# Reading the interface of a sulfurtransferase minibinder

The surface this binder covers combines charged side chains, nonpolar patches and exposed backbone, spread over the helices and loops of a sulfurtransferase from Pseudomonadota. The binder is a helical miniprotein of 72 residues. Every structure and binding outcome here is computed, and none comes from an experiment.

Target sequence: MPNGPLGATRTESPMSFNTLISAEQLATLLADTAANVLVCDCSYDLTNPAAGSASYRHAHIPGAVYVDLERTLSGQKTGRNGRHPLPAPASLAEALSGLGANTDTQLVCYDGAGGMFAARLWWLARWLGHDRVAVLDGGLAAWQAAGQPTEQGDGRTPARADFPVRAPLVATVDYDTVLANVARPTRVVLDARAADRFRGENETLDAVGGHIPNARNRFFRDNLGADGRFKSPERLRAEFSAVAGHTDGSALIAQCGSGVTACHNLLAMEVAGIPGAALYPGSWSEWSSRPGAPIATGSH

Starting binder: DDEEERDEYSSALFSYLLSTYRKRFKKGQEMSLEELKRFAEEFKDKNYPDIESEGEDYYKFNSFMLRQAPLV

Predicted starting complex, target first:
Amino acid sequence: MPNGPLGATRTESPMSFNTLISAEQLATLLADTAANVLVCDCSYDLTNPAAGSASYRHAHIPGAVYVDLERTLSGQKTGRNGRHPLPAPASLAEALSGLGANTDTQLVCYDGAGGMFAARLWWLARWLGHDRVAVLDGGLAAWQAAGQPTEQGDGRTPARADFPVRAPLVATVDYDTVLANVARPTRVVLDARAADRFRGENETLDAVGGHIPNARNRFFRDNLGADGRFKSPERLRAEFSAVAGHTDGSALIAQCGSGVTACHNLLAMEVAGIPGAALYPGSWSEWSSRPGAPIATGSH
Amino acid sequence: DDEEERDEYSSALFSYLLSTYRKRFKKGQEMSLEELKRFAEEFKDKNYPDIESEGEDYYKFNSFMLRQAPLV
């Protein structure tokens, strides 16, 4: 840190990535031996829980640590709180500490699925008060296409650091809040699930098909272009504003099946300049399990 | 522009493939990577004939996404 003449210091803030980071930017960041960076491989397969760690061992970004959706990014299921409830804040903070993160760490999250799982860690870090967290745009494929190396095997766990729970940078809403909003709408609910499940078709996972009344459907895959990278901020803003009817993020609630891909929509909205939407973590899996919860079907 | 058109194609193609995947699933029919490629080419030829065919990595990525979409 430089010091000025009469004791004054001119400091330049470290480069900080808060939404997306490119493979080229990450390569530059990792080449800086003074940079405090932790790369998190969030690879996962909902059809096969062992596949994520196997993918990590097969190929990962040099120095990356594996972060599991179920064990680390999800809390205890009660039968009434959805399929991927939020972890206890202290438990997540302990996990990140054990992986070597502290308050100054730039977290970089990636997966092989367009950020489907990486966005969950991105959101959770912000929920613990940490804004130096970004998703690698295009994931491992983009890293390799940029000519960058990978490692195999179990990796090395960095030395433990101290990652505290701090005031959240993001908001949540619970079942009762969303139920009240159905009765007296003040916020638009955006549903990140595929359109068929939204309509109440092809529901094989949750007991009842459909959607929260008055919710609007924005499938998270539509945040990505053909190459698996996020669409431009301008394209995302146009698409989200068309669905939501406005661009006031604080008047939006994001949900999906279990609160995972809703984080992808939240990330895309931050990229689009639409911050402040709340997550409904229980999402459809919680909603559809509650006695008396109102349910709509079809496109509206 | 070319990027915008390709993004629109990608979203429309995925929506079509997901619908096709679900119809076959209801009939107890698997959808191999070869079949996914065939359905994708038919959709492209009919609706986006000027767009070049996709590569192997694209189909593998979207095959994975099709399997996850019903579960998230």

Each mutant is built from, and compared with, the best design so far, called the baseline. Replacements always refer to the binder.

## E3R, R6M, L18V and M65I

Binder Met65, in helix 3, rests against target Ala113, Phe220 and Arg221. In binder helix 1, Arg6 contacts target Ala226, while Glu3 and Leu18 graze the surface. What follows from E3R, R6M, L18V and M65I?

Result: The mutant is predicted to bind worse, so the starting design remains the baseline. Ile65 keeps only target Arg221, suggesting that a shorter, branched side chain cannot span the patch, although the other replacements may contribute.

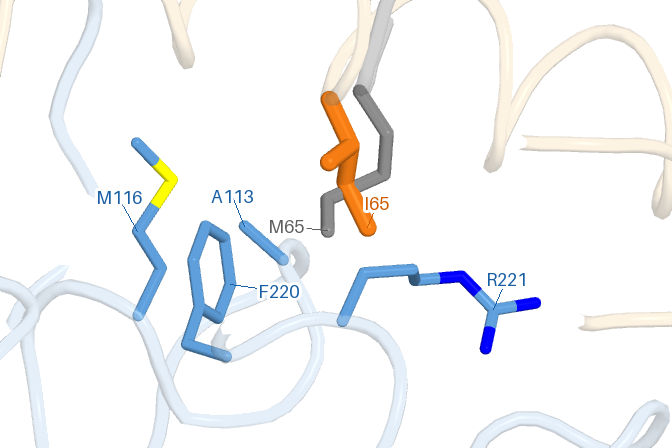
M65I beside target Ala113, Phe220 and Arg221, with the old side chain gray, the new one orange and target residues blue. Only one of the repeated predictions is pictured each time, with dashes for its possible hydrogen bonds; the text counts only contacts that most of the models share.

## F14R and N62D

Binder Phe14, in helix 1, lies against target Phe219 and Arg221, and binder Asn62, in helix 3, hydrogen-bonds to that arginine. How do the charges of F14R and N62D fare?

Result: Computed binding goes down sharply. Arg14 and Asp62 form salt bridges with target Asp222 and Arg221 respectively, but Arg14 leaves target Phe219 and brings positive charge near Arg221. Repulsion and lost aromatic packing may outweigh the bridges.

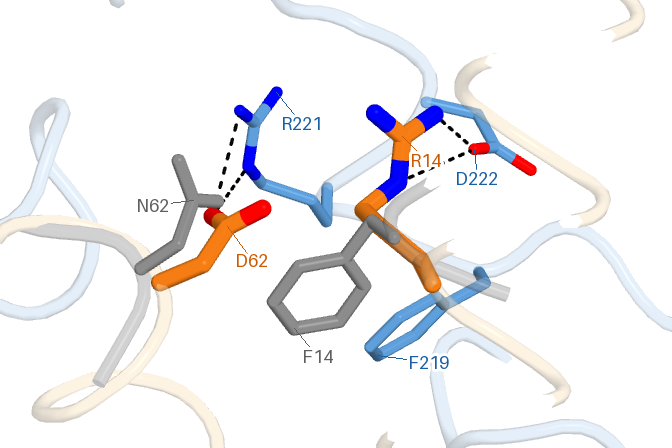
F14R and N62D with target Phe219, Arg221 and Asp222.

## E4N and F64W

Binder Glu4 touches target Arg235, and binder Phe64 covers target Asp45 and Ala113. What do the neutral amide of E4N and the larger ring of F64W do?

Result: The predicted effect is negative. Asn4 hydrogen-bonds to target Arg235, and Trp64 trades target Asp45 for Gly112. The bigger ring may fit less well, or the negative charge near the arginine may be missed.

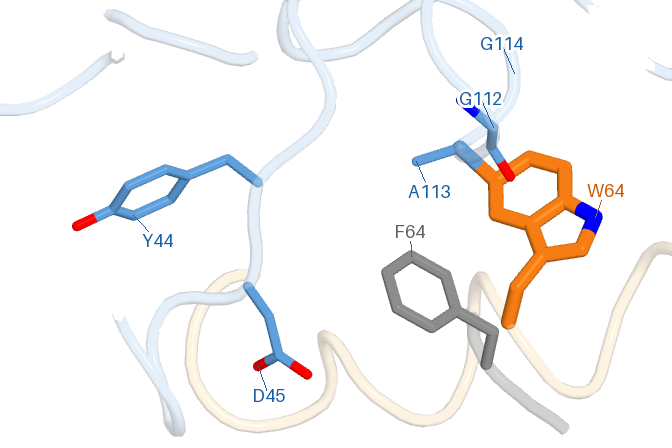
F64W with target Asp45, Gly112 and Ala113.

## R6W, S11I, K26E and Q68Y

Binder Gln68, in helix 3, touches target Met116 and hydrogen-bonds to target Asp45 and the Leu46 backbone. Binder Arg6 and Lys26 meet target Ala226 and Asn202 respectively, while binder Ser11 makes little contact. What about R6W, S11I, K26E and Q68Y?

Result: This is a far poorer predicted binder. It cannot be placed reliably on the target, so no contacts explain the loss.

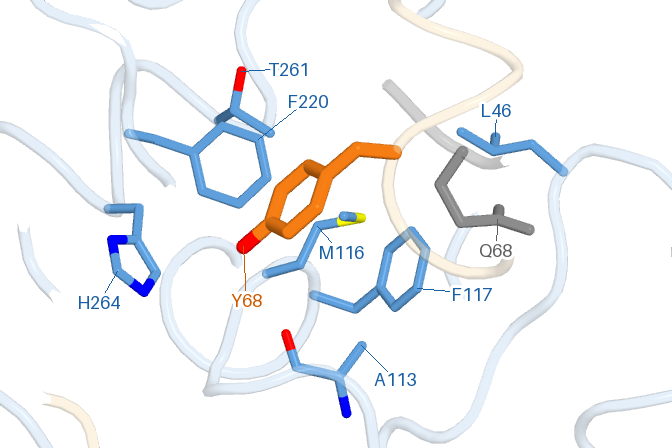
Q68Y laid onto the baseline's pose, near target Leu46, Met116 and Phe117.

## R6I and N62Q

Binder Arg6 leans on target Ala226, and binder Asn62 hydrogen-bonds to target Arg221. How much do R6I and the one-carbon extension N62Q matter?

Result: The mutant underperforms badly in silico. Both new side chains only brush their partners, and binder Met65 also loses target Arg221. Asparagine's length may suit that arginine, though R6I could share the blame.

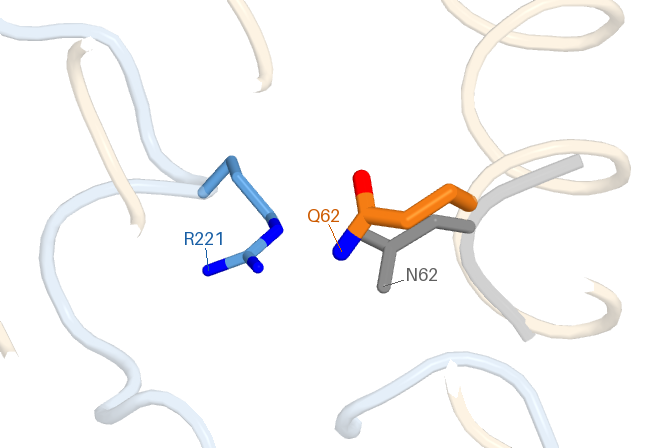
N62Q with target Arg221.

## E4K and R22K

Binder Arg22, in helix 1, forms a salt bridge with target Asp196 and hydrogen-bonds to the target's Asn202 backbone. Binder Glu4 sits against target Arg235. What happens with E4K and R22K?

Result: Computed binding goes down. Lys22 keeps the bridge but not the backbone bond, plausibly because lysine lacks arginine's broad array of donors. Lys4 finds no lasting partner.

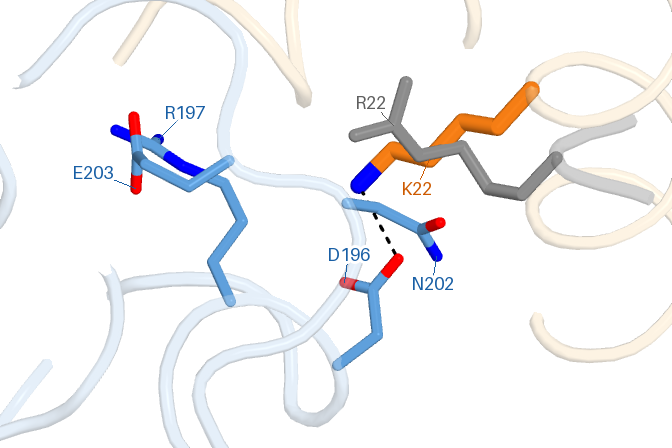
R22K with target Asp196 and Asn202.

## E4D, Y58F, Q68R and L71H

Binder Leu71 nestles against target Leu46, Thr47 and Leu205, its backbone bonded to target Arg83. Binder Gln68 bonds to target Asp45 and Leu46, while binder Glu4 and Tyr58 touch target Arg235 and Ala226 respectively. How do E4D, Y58F, Q68R and L71H fare?

Result: They make a poorer predicted binder, despite a salt bridge from Asp4 to target Arg235. Arg68 loses the glutamine's hydrogen bonds and His71 loses the backbone bond, which may loosen the end of helix 3.

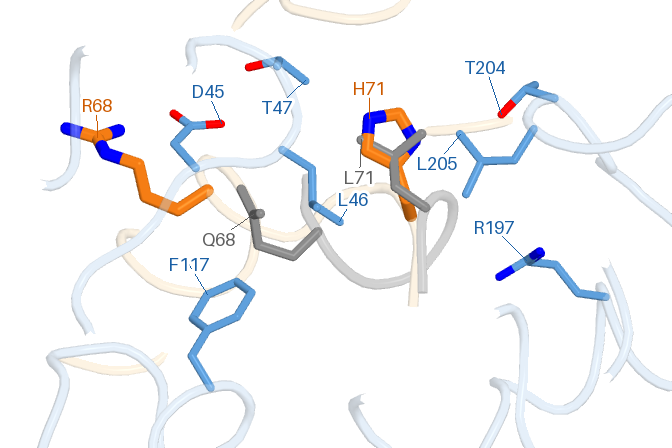
L71H and Q68R with target Asp45, Leu46, Thr47 and Leu205.

## K26N and M65S

Binder Lys26 hydrogen-bonds to target Asn202, and binder Met65 spans target Ala113, Phe220 and Arg221. What comes of the smaller polar side chains of K26N and M65S?

Result: The mutant underperforms in silico. Asn26 bonds to the target's Asn202 backbone and Thr204. Ser65 bonds to the target's Ala113 backbone but misses Phe220 and Arg221. The new hydrogen bonds apparently do not repay the lost packing.

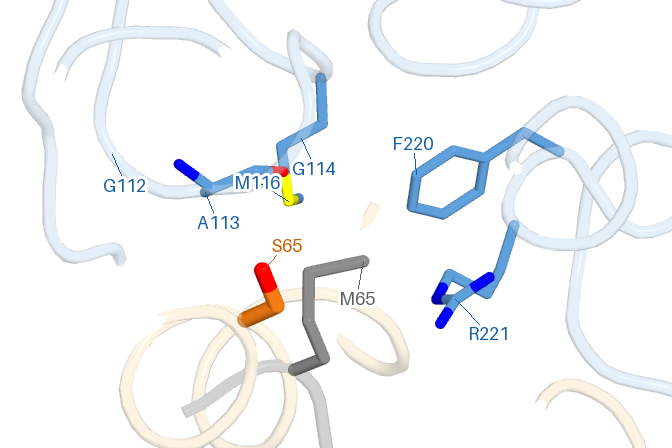
M65S with target Ala113, Phe220 and Arg221.

## S10E, R22H, K26Q and Q68F

Each of these binder positions makes hydrogen bonds: Ser10 to target Arg221, Arg22 and Lys26 to target Asn202, and Gln68 to target Asp45 and Leu46. What do S10E, R22H, K26Q and Q68F do?

Result: The predicted effect is strongly negative, and the binder shifts position. Phe68 lies against target Ala113, Met116 and Phe117 but cannot supply an amide's bonds, and His22 holds target Asp196 without a salt bridge. Several of these changes may matter.

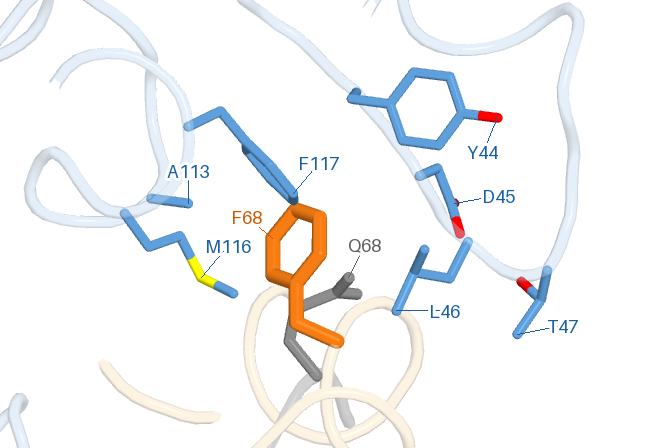
Q68F with target Asp45, Ala113, Met116 and Phe117.

## K26E and M65E

Binder Met65 lies beside target Phe220 and the positive Arg221, while binder Lys26 bonds to target Asn202. How does the target receive the acids of K26E and M65E?

Result: The mutant is predicted to bind much worse. Glu65 forms a salt bridge with target Arg221 but leaves Phe220, and binder Ser10 loses its bond to that arginine. Stripping water from a carboxylate in this partly nonpolar site is probably costly, though K26E may also count.

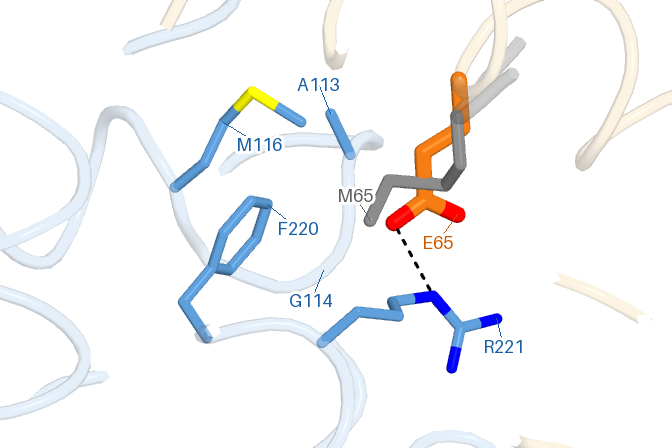
M65E with target Ala113, Phe220 and Arg221.

## E3R, E4L, M65F and Q68I

Binder Glu3 and Glu4 sit near target Arg235, binder Met65 reaches target Phe220, and binder Gln68 bonds to target Asp45. What is the effect of E3R with the nonpolar E4L, M65F and Q68I?

Result: Computed binding drops steeply. The modelled complex is too uncertain to show which replacement is responsible.

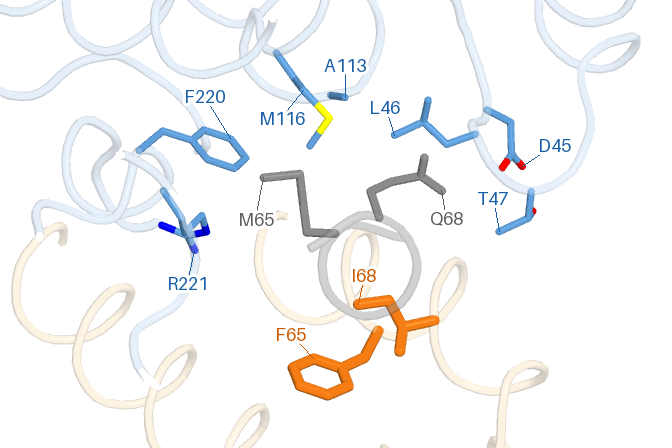
Q68I and M65F laid onto the baseline's pose, near target Asp45, Met116 and Phe220.

## P70V and L71E

The backbones of binder Pro70 and Leu71 bond to target Arg197 and Arg83 respectively, and the leucine contacts target Leu46, Thr47 and Leu205. What do P70V and L71E bring?

Result: The mutant is predicted to bind worse. Both positions lose those backbone bonds, and Glu71 gives up target Leu205. A charged group likely suits this leucine-lined spot poorly.

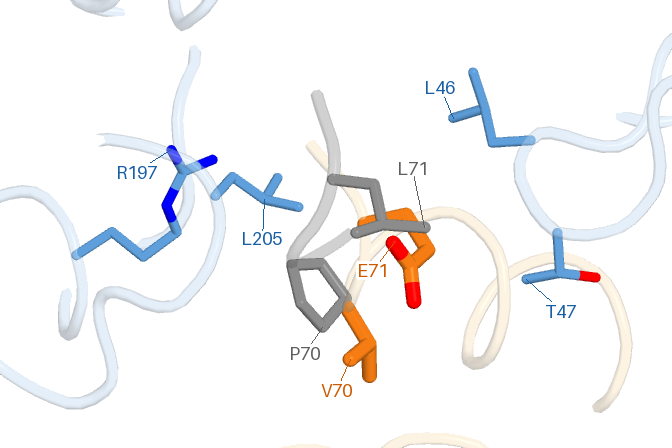
L71E and P70V with target Leu46, Thr47, Arg197 and Leu205.

## F61H and Q68E

Binder Phe61, in helix 3, touches target Ala113, Gly114, Leu224 and Gly228, while binder Gln68 bonds to target Asp45. How do F61H and Q68E compare?

Result: Together they give a much poorer predicted binder. His61 contacts only target Asp227. Glu68 keeps the bond to the target's Leu46 backbone but sets a negative charge beside Asp45, making repulsion a likely contributor.

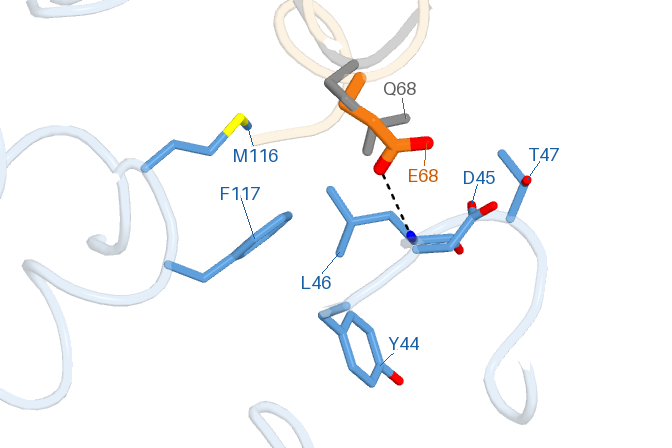
Q68E with target Asp45, Leu46 and Met116.

## S11N and F61R

Binder Ser11, in helix 1, skims target Asp222 and Lys231. Binder Phe61 sits between the target loops carrying Ala113 and Leu224. What follows from S11N and F61R?

Result: Computed binding goes up, and this mutant replaces the starting design as the baseline. Asn11 contacts target Asp222 and hydrogen-bonds to target Lys231 and the Leu224 backbone. Arg61 gives up the ring's contacts but bonds to the target's Ala226 backbone, as does binder Asp7. Longer polar side chains seem to suit this loop, though neither replacement is tested alone.

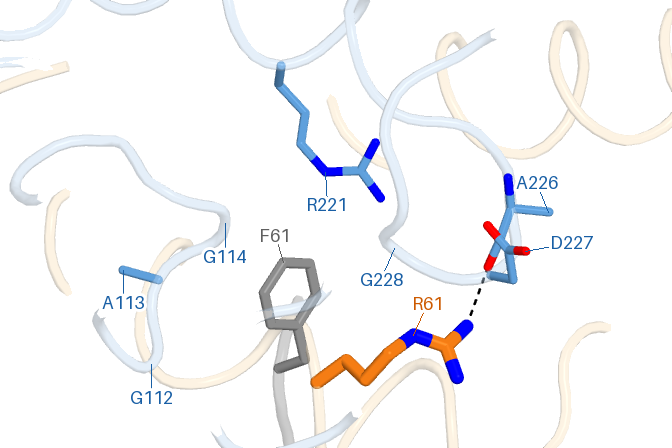
F61R with target Ala113, Ala226 and Asp227.

## E4Q, F14Q, L18K and R22K

In the new baseline, binder Phe14 and Leu18 both contact target Phe219, binder Arg22 pairs with target Asp196, and binder Glu4 touches target Arg235. What happens with E4Q, F14Q, L18K and R22K?

Result: The mutant underperforms by a wide margin in silico, and its pose moves. Lys18 takes over the salt bridge, Lys22 hardly reaches the target, and neither Gln14 nor Lys18 covers target Phe219. Losing that nonpolar cover plausibly hurts.

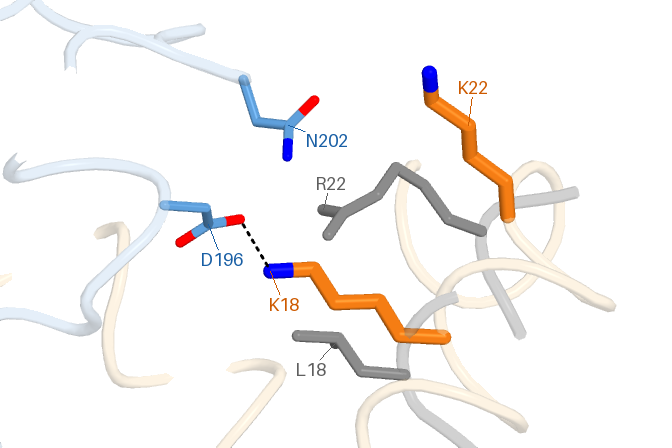
R22K and L18K near target Asp196 and Asn202, with the baseline laid onto the mutant's pose.

## S19E, A69E, P70V and V72I

Binder Ser19 bonds to target Asn202, and binder Ala69 has no stable partner. The backbones of binder Pro70 and the terminal Val72 now bond to target Thr204 and Ala194 respectively, with the valine against target Phe220. How do S19E, A69E, P70V and V72I fare?

Result: The mutant outperforms the baseline in silico, and all four replacements carry forward. Ile72 settles among target Leu46, Met116, Val260 and Thr261, its backbone bonded to target Arg83. Glu69 lies against target Phe219 and Phe220, while Val70 makes only light contact. Glu19 forms a salt bridge with target Arg199, despite the target's nearby Asp196 and Glu201. Fuller packing and the new bridge may both help.

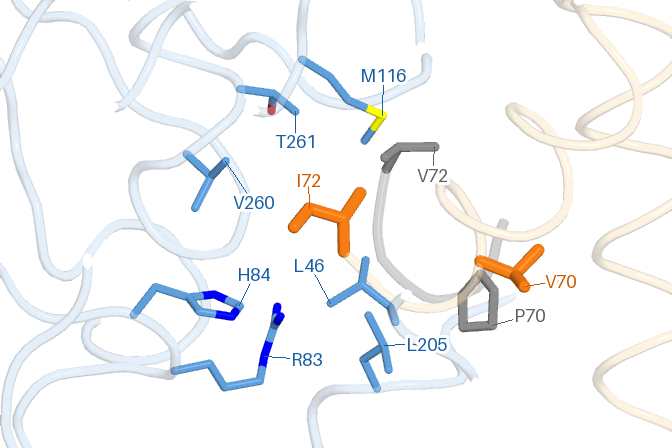
V72I and P70V near target Leu46, Met116, Leu205 and Val260, with the earlier binder laid onto the mutant's pose.

## R61W, F64A, M65N and Q68W

Along binder helix 3, Arg61 bonds to target Ala226, Phe64 and Met65 share target Ala113, and Gln68 bonds to target Asp45 and Leu46. What do R61W, F64A, M65N and Q68W do?

Result: The predicted effect is heavily negative, and the baseline stands. No dependable pose emerges, so the contacts offer no explanation.

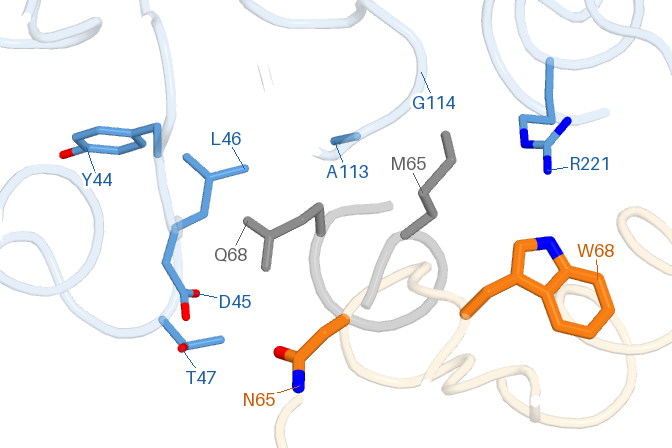
Q68W and M65N laid onto the baseline's pose, near target Asp45, Leu46, Ala113 and Arg221.

## The overall best design

The best design carries S11N, S19E, F61R, A69E, P70V and V72I. It is predicted to bind far better than the start, and its interface is modelled with confidence.

Final binder: DDEEERDEYSNALFSYLLETYRKRFKKGQEMSLEELKRFAEEFKDKNYPDIESEGEDYYKRNSFMLRQEVLI

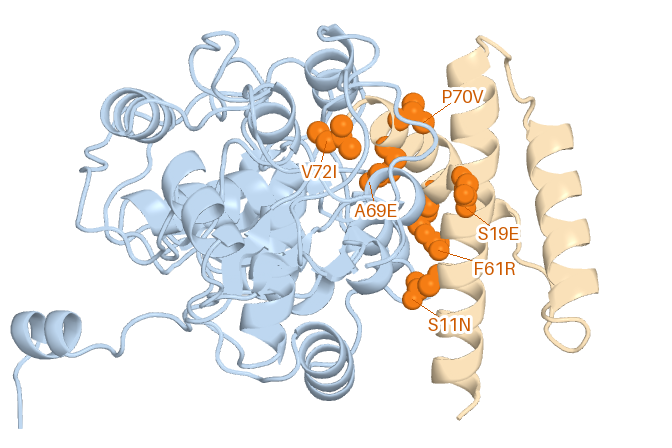
The whole final complex, with the target pale blue, the binder pale orange and side chains that differ from the start as orange spheres.

## What this target wants

Every mutant combines replacements, so preferences at single positions are inferences. On binder helix 1, the predictions favor Asp7 and Asn11 as polar partners for the target loop around Leu224 and Ala226, and nonpolar Phe14 and Leu18 over target Phe219. They also favor complementary charges: binder Glu19 for target Arg199, and binder Arg22 for target Asp196.

On binder helix 3 and the tail, they favor a long hydrogen-bond donor at 61, a short amide at 62, phenylalanine at 64 and flexible, nonpolar methionine at 65. Binder Gln68 can both donate and accept hydrogen bonds beside target Asp45 and Leu46, and every mutant replacing it is predicted to bind worse. Aliphatic side chains at binder positions 71 and 72 suit the patch around target Leu46.

The predictions argue against acids at binder positions 65, 68 and 71, polar or charged groups at 14, and aromatic rings at 68. A new salt bridge appears to be a poor trade when it costs the packing against target Phe219 or Phe220.